The binder covers a patch of uroporphyrin-III C-methyltransferase made up of a loop, with exposed leucine, tryptophan and arginine side chains, and a helix rich in basic residues. Every structure and binding effect described here, however plausible, is computed rather than measured.

Target sequence: MFKLKRIYEEPEEEDGYRVLVDRLWPRGVSKERANLDGWIKDIAPSNELRKWYNHELDKWPEFKTRYLNELNEKKDLLKQLKTMAKSHEKVTLLYSAKDEDHNNAVVLGELLNQPTKTVKTSISRIHGS

Starting design, a 73-residue minibinder: GEPFPPGYQPEQYQELLREFVAERRAAGEPLTRRAFAEYIRILQGGSPEELERIVEHTLDEMPEIKAEFLADQ

Predicted complex (target, then binder):
């Protein structure tokens, strides 16, 4: 089971295994204060996708689609995260974005918290059943 | 004191500089400190003061690239 949390929030025991899923290290956070157990920067959206999105909320539906397409090429990293969740009771995906509802970790978390079936099939069910 | 916040990662800004340079050259656009600062801001955020320090420090670490930048831009 994967939870989401802003990296700027205080680390808590209930966070369990703490994994940063942003490509860039967050400004103003020391490694000691971040208290990370892992950093999988290559699973984050490409810089090209982030620059295109540029926090423009009306692009959110297309951002989700394009990020999911990028994740289809990163199945080894998705497996790495799923293995962590089997090895630990809780895994918390950490991110730096201010918009808690529209960021890369939200897309990634929804994907990872799906059943172990094909991800695209699960997305199709959400949109149209 | 230190010019940068805790957890500063100079290698990530060196990589961003190389990407920025490649994109600007491909577009036929000039290399300016302001443009590189904006490139970082879009990807990571940051105050103008913090970004100016990061930009200058990163350029100092990469003098051949720095020589191609327009002065005070």
């Amino acid at each position: 089971m994967f939870k989401l949390k802003r990296i700027y929030e205080e680390p808590e025991e209930e966070d369990g295994y703490r994994v940063l899923v942003d490509r860039l290290w967050p400004r103003g956070v020391s490694k000691e204060r971040a208290n990370l157990d892992g950093w999988i920067k290559d699973i984050a959206p490409s810089n090209e996708l982030r620059k295109w999105y540029n926090h423009e909320l009306d692009k959110w539906p297309e951002f989700k689609t394009r990020y999911l397409n990028e994740l289809n090429e990163k199945k080894d990293l998705l497996k790495q995260l799923k293995t962590m969740a089997k090895s630990h009771e809780k895994v918390t995906l950490l991110y730096s974005a201010k918009d808690e509802d529209h960021n890369n970790a939200v897309v990634l978390g929804e994907l990872l918290n799906q059943p172990t079936k094909t991800v695209k099939t699960s997305i199709s069910r959400i949109h149209g059943s | 004191g230190e010019p940068f916040p805790p957890g500063y990662q100079p290698e990530q800004y060196q990589e961003l500089l190389r990407e920025f340079v490649a994109e600007r050259r491909a577009a036929g656009e000039p290399l300016t400190r302001r443009a590189f600062a904006e490139y970082i801001r879009i990807l990571q955020g940051g105050s103008p003061e913090e970004l100016e320090r990061i930009v200058e420090h990163t350029l100092d670490e990469m003098p051949e690239i720095k020589a191609e930048f327009l002065a005070d831009q």

The binder's N-terminal loop and first helix meet target Leu24, Trp25 and Ser30. Its second helix reaches from target Arg27 to Asn47, Arg50 and Lys51, and its third also touches Arg27. All mutations are in the binder, and each mutant is built on and compared with the running best, initially the starting design.

## Mutant 1: Q9Y

Q9Y leaves predicted affinity essentially unchanged. In the binder's N-terminal loop, tyrosine rests on target Trp25 as glutamine did, and adds packing and a backbone hydrogen bond with target Lys31. These additions bring no evident gain, so Gln9 stays.

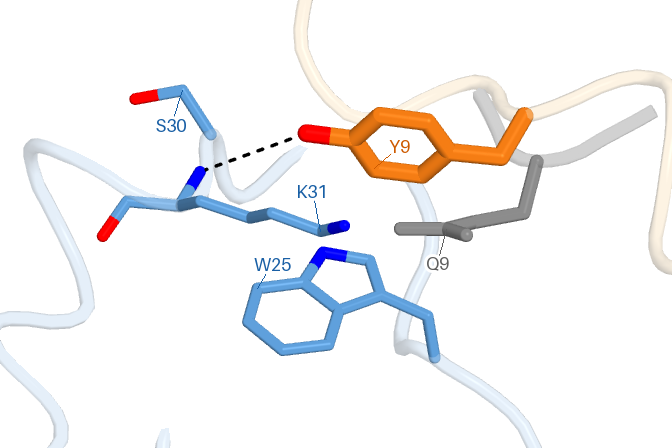
Q9Y beside target Trp25, Ser30 and Lys31, with the old side chain gray, the new one orange and target residues blue. Each close-up shows one of several predicted models, with close polar atoms joined by dashes; the text counts only contacts that most of the models share.

## Mutant 2: I40V

With I40V, computed binding holds about level. Ile40, in the second helix, only grazes target Arg27, and the shorter valine makes no lasting contact. Binder Gln44 and Gly45 each lose a hydrogen bond to Arg27, apparently at little cost. The mutation is not kept.

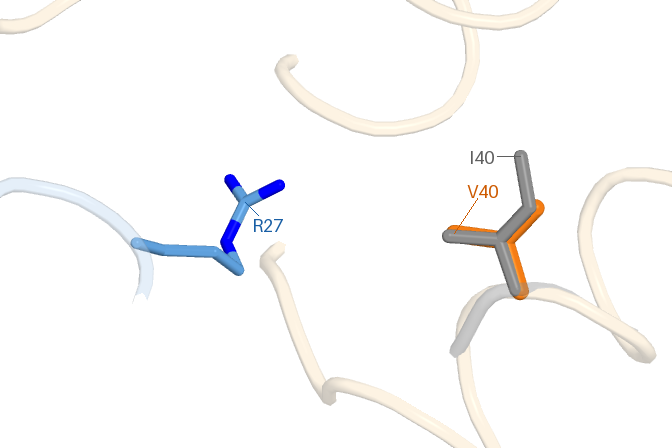
I40V near target Arg27.

## Mutant 3: E19R/L43R

Predicted affinity decreases sharply with E19R/L43R, and no reliable complex emerges. Glu19, in the first helix, had paired with target Arg23 and hydrogen-bonded to Asn47, while Leu43, in the second, lay against target Asn47 and Lys51. Both arginines would probably face like charges.

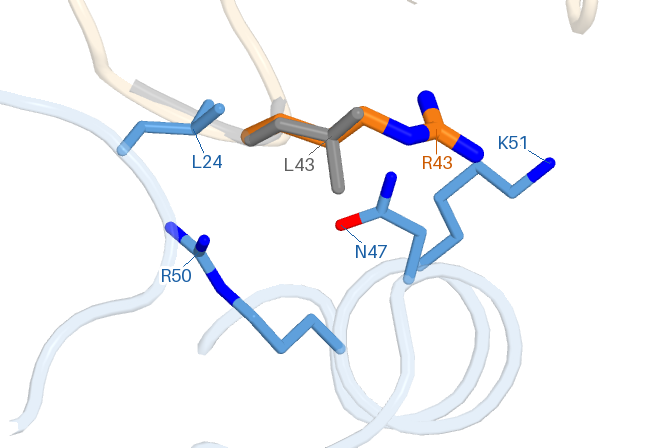
L43R overlaid on the earlier pose, with target Leu24, Asn47, Arg50 and Lys51.

## Mutant 4: Q9M/Q44L

Q9M/Q44L increases predicted affinity and becomes the running best. Met9 keeps the contact with target Trp25 and extends to target Trp39. At the end of the second helix, Leu44 gives up glutamine's hydrogen bonds but still sits against target Leu24 and Arg27, and binder Leu43 now reaches Leu24 too. Better nonpolar coverage is a likely explanation, though neither mutation can be credited separately.

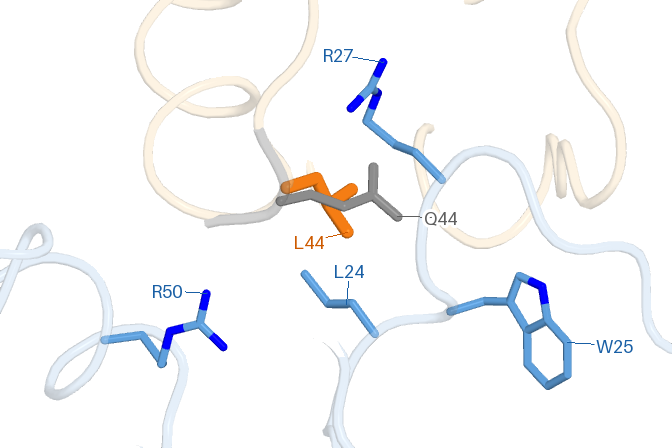
Q44L among target Leu24, Trp25, Arg27 and Arg50.

## Mutant 5: G7S/M9W

Computed binding goes down steeply for G7S/M9W. Trp9 touches the same two target tryptophans as methionine, but Ser7 brushes only target Gly28, where glycine skirted Trp25, Val29 and Ser30. Binder Pro6 loses its backbone hydrogen bond to Gly28 and its packing on Ser30, suggesting that the N-terminal loop has shifted.

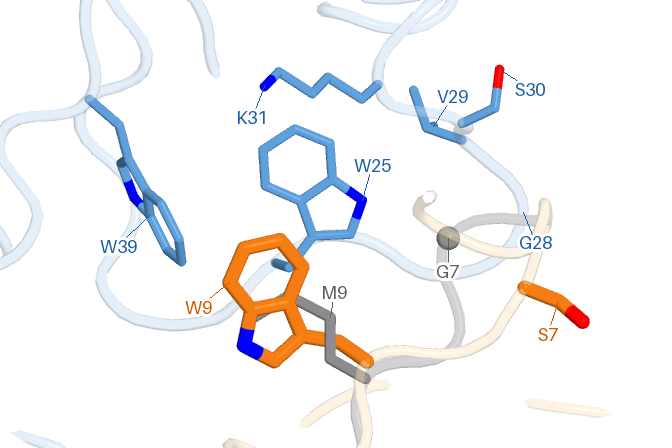
G7S/M9W near target Trp25, Gly28, Val29, Ser30 and Trp39.

## Mutant 6: E50R

E50R decreases predicted affinity. Glu50, in the third helix, forms a salt bridge with target Arg27, and the mutation replaces that attraction with two neighbouring positive charges, the likely cause of the loss.

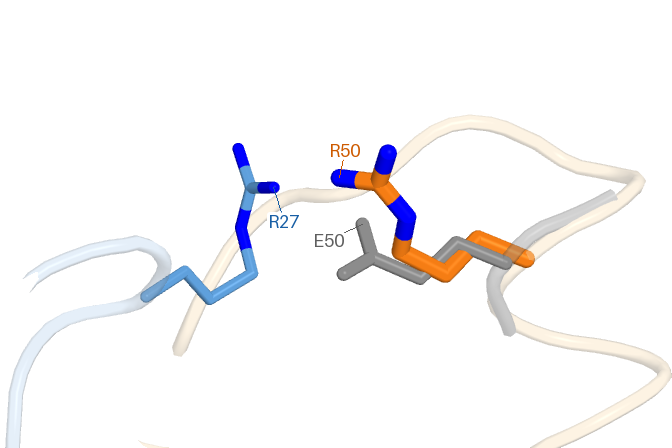
E50R beside target Arg27.

## Mutant 7: P6N/L44R

For P6N/L44R, computed binding goes down. Pro6 had packed on target Gly28 and Ser30 and made backbone hydrogen bonds to Gly28 and Val29; asparagine makes only glancing contact. Arg44 retains leucine's packing but brings a like charge close to target Arg27. Either change could be responsible.

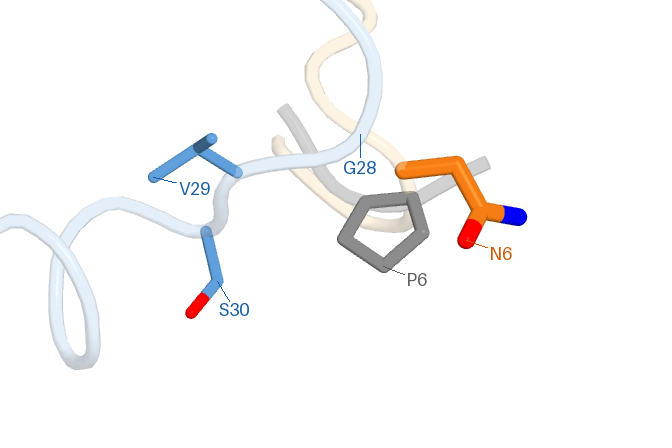
P6N near target Gly28, Val29 and Ser30.

## Mutant 8: L43D

Predicted affinity decreases with L43D, even though aspartate forms salt bridges with target Arg50 and Lys51. Leucine's packing on target Asn47 and Lys51 and the backbone hydrogen bond to Arg50 disappear, as does binder Ile42's contact with Lys51. Close nonpolar packing seems to matter more here than complementary charge.

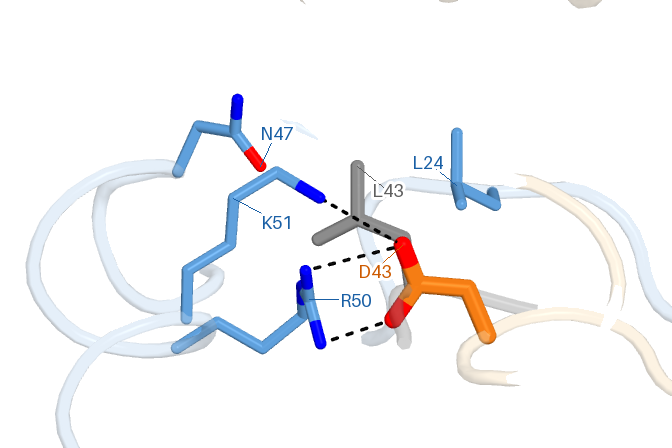
L43D among target Leu24, Asn47, Arg50 and Lys51.

## Mutant 9: M9I/L44D

M9I/L44D also decreases predicted affinity. Ile9 touches target Trp25 but no longer Trp39, and Asp44 trades packing on target Arg27 for a salt bridge. Binder Leu43 loses contact with target Leu24. New hydrogen bonds appear elsewhere, but apparently do not offset the thinner nonpolar contact.

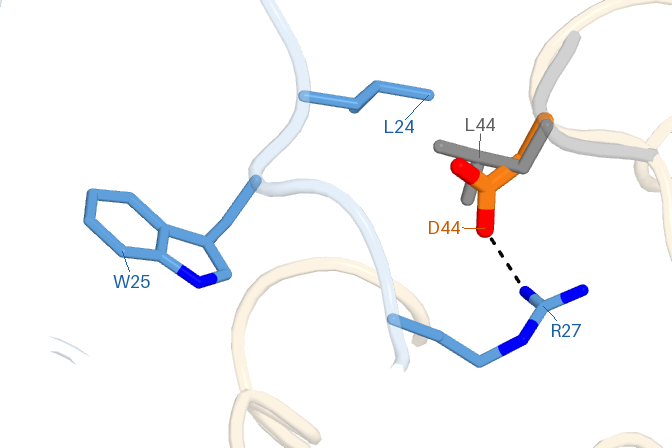
L44D beside target Leu24, Trp25 and Arg27.

## Mutant 10: Q12A

With Q12A, computed binding goes down drastically, and the binder cannot be placed with confidence. Gln12, in the first helix, lies against target Leu24 and Trp25 and hydrogen-bonds to the Trp25 backbone. Alanine has neither the reach nor the amide, so an anchor is probably lost.

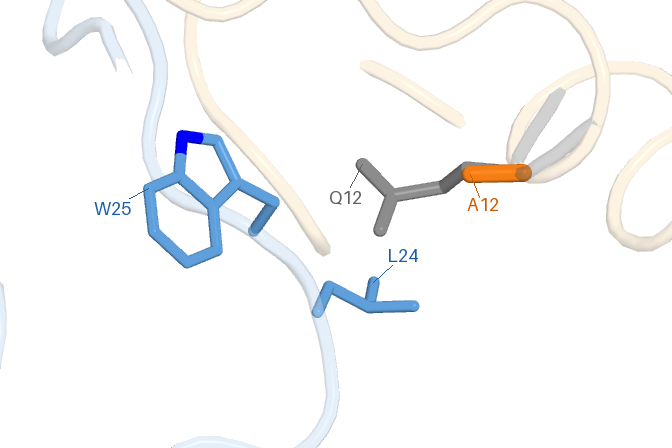
Q12A overlaid on the earlier pose, with target Leu24 and Trp25.

## Mutant 11: P5D

Computed binding goes up with P5D, which joins the running best. Pro5, in the N-terminal loop, scarcely met target Gly28, whereas aspartate hydrogen-bonds to its backbone. Binder Met9 gains contact with target Lys31, and binder Leu44 and Gly45 gain backbone hydrogen bonds to target Arg27. This rearrangement appears to outweigh the hydrogen bonds lost by binder Pro6 and Glu19.

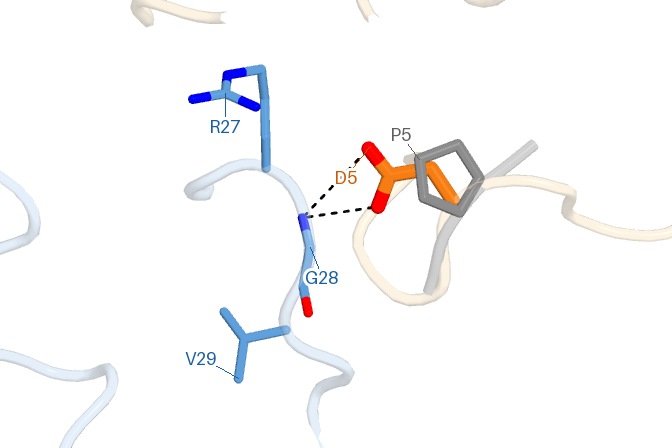
P5D near target Arg27, Gly28 and Val29.

## Mutant 12: L44K/E50R

L44K/E50R brings a large decrease in predicted affinity and leaves the binding mode uncertain. Leu44 had packed on target Arg27 and Glu50 had neutralized it. Two positive side chains in their place would probably repel it, consistent with the effect of E50R alone.

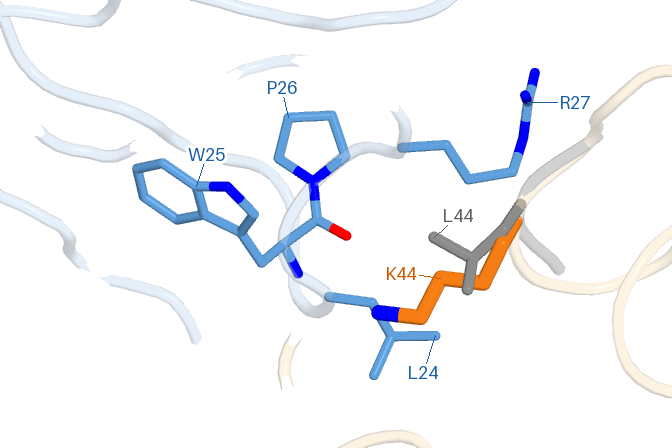
L44K overlaid on the earlier pose, with target Leu24, Trp25, Pro26 and Arg27.

## Mutant 13: G45T/E50D

Computed binding goes down with G45T/E50D. Thr45, in the loop after the second helix, keeps the backbone hydrogen bond to target Arg27 and adds packing on target Ser96 and Lys98. Asp50, however, loses glutamate's salt bridge to Arg27. Side-chain length may therefore matter alongside charge, although the two effects are not separated.

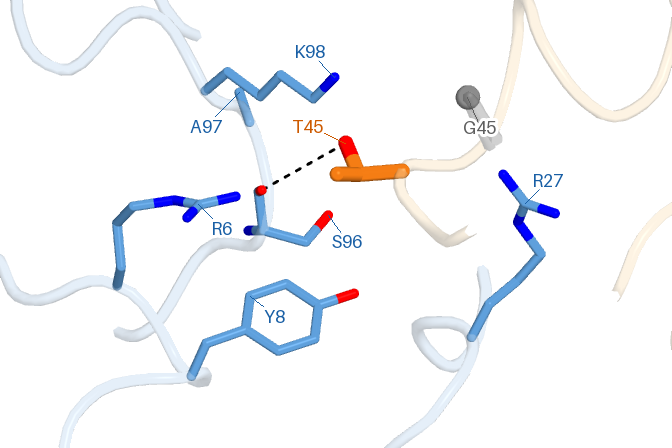
G45T near target Arg27, Ser96 and Lys98.

## Mutant 14: P6S/G46W

Predicted affinity decreases greatly for P6S/G46W. Trp46, also in the loop after the second helix, packs on target Arg27, which glycine hardly reached, but Ser6 loses proline's packing on target Gly28 and Ser30. Binder Met9, Leu43 and Leu44 also lose contacts, so changes in either loop may have unsettled the fit.

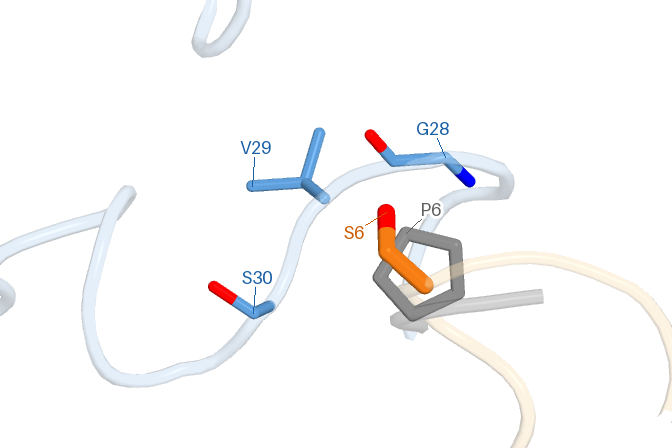
P6S near target Gly28, Val29 and Ser30.

## Mutant 15: Q12A/G46D

Q12A/G46D sends computed binding far down, with no dependable pose. Aspartate might suit target Arg27, which Gly46 lightly touches, but it does not rescue the loss of Gln12's contacts with target Leu24 and Trp25.

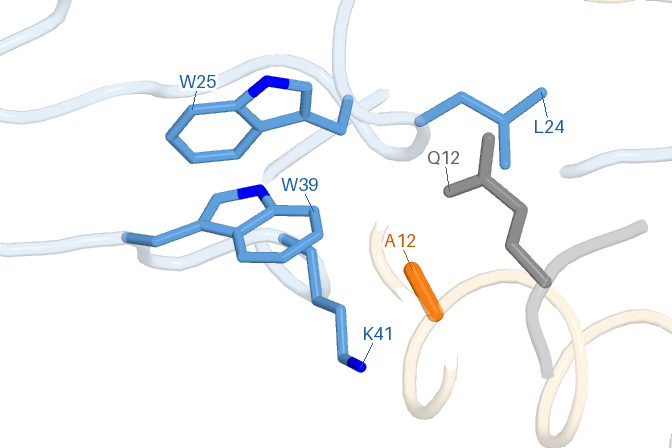
Q12A near target Leu24, Trp25, Trp39 and Lys41.

## Mutant 16: G7Q

G7Q causes a steep decrease in predicted affinity. Gly7 runs lightly along the target loop from Trp25 to Ser30, whereas glutamine grazes only Gly28. Binder Asp5 loses its hydrogen bond and Pro6 its contact with Ser30. As in the Ser7 mutant, a side chain may prevent the close approach or backbone conformation that glycine allows.

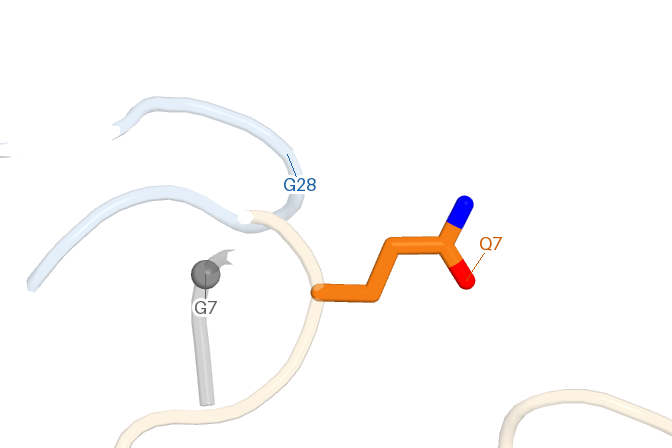
G7Q near target Gly28, with the old binder overlaid on the new pose.

## Mutant 17: Q12M/Y13D

With Q12M/Y13D, computed binding goes down sharply and the model finds no convincing placement. Methionine has roughly glutamine's length but cannot replace its hydrogen bond to the target Trp25 backbone. The adjacent Tyr13 only skimmed target Arg27, though replacing it could also disturb the binder's own packing.

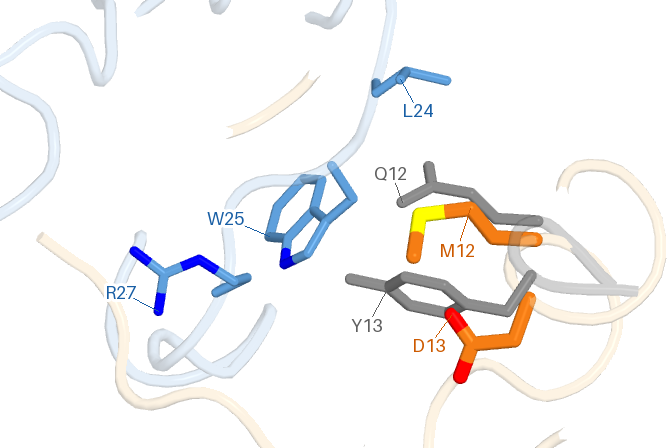
Q12M/Y13D overlaid on the earlier pose, with target Leu24, Trp25 and Arg27.

## Mutant 18: Y39R

Predicted affinity decreases severely with Y39R, again without a trustworthy complex. Tyr39, in the second helix, has only marginal contact with target Lys51 in the running best, so repulsion between arginine and lysine is a likelier cause than lost interface packing.

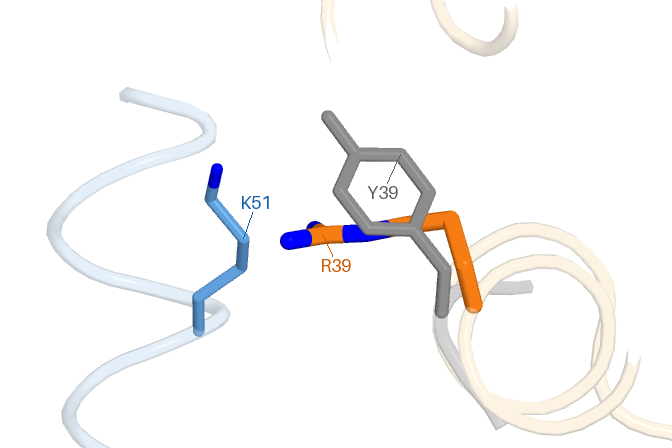
Y39R overlaid on the earlier pose, beside target Lys51.

## Mutant 19: Y39D/I42A

Y39D/I42A increases predicted affinity and is kept. Asp39 packs against target Lys51 and forms a salt bridge with it. Ala42 preserves isoleucine's contacts with target Lys51 and Asn54 and adds a backbone hydrogen bond to His55, while binder Arg41 gains hydrogen bonds to Asn54 and His55. Complementary charge and a closer approach may both contribute.

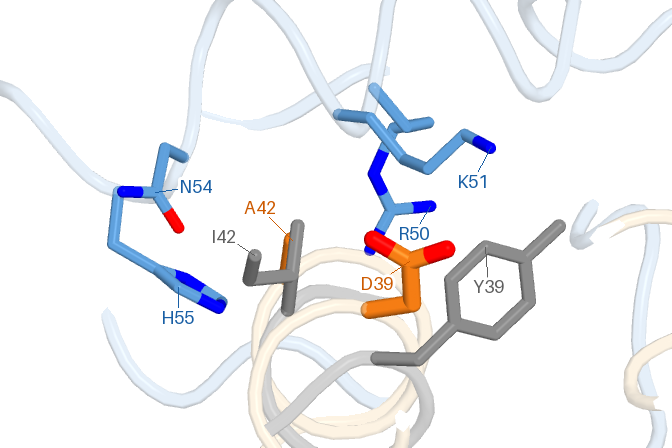
Y39D/I42A among target Arg50, Lys51, Asn54 and His55.

## What the predictions favor

The best design overall carries P5D/Q9M/Y39D/I42A/Q44L. Its predicted affinity is far higher than that of the starting design, and its interface is modelled with confidence.

Final design: GEPFDPGYMPEQYQELLREFVAERRAAGEPLTRRAFAEDIRALLGGSPEELERIVEHTLDEMPEIKAEFLADQ

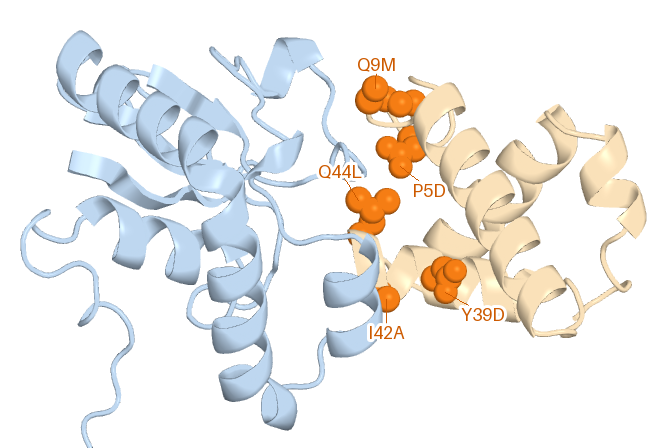
The final complex, with the target pale blue, the binder pale orange and side chains that differ from the start as orange spheres.

Along the target loop, the predictions favor binder Gln12, which combines packing on Leu24 and Trp25 with a hydrogen bond to the Trp25 backbone. They also favor a hydrogen-bonding aspartate at binder position 5, glycine at 7 and, less certainly, proline at 6. Nonpolar Met9, Leu43 and Leu44 suit the surface around target Leu24 and Trp25, although the Met9 and Leu44 mutations were introduced only as a pair.

Around the basic residues, the predictions favor well-placed acids: binder Glu50 for target Arg27, and binder Glu23 and Asp39 for target Lys51, the latter accompanied by a small residue at 42. They disfavor positive charge facing Arg27 or Lys51, side chains at binder position 7, loss of the Gln12 amide, and exchanging the leucines' packing for salt bridges.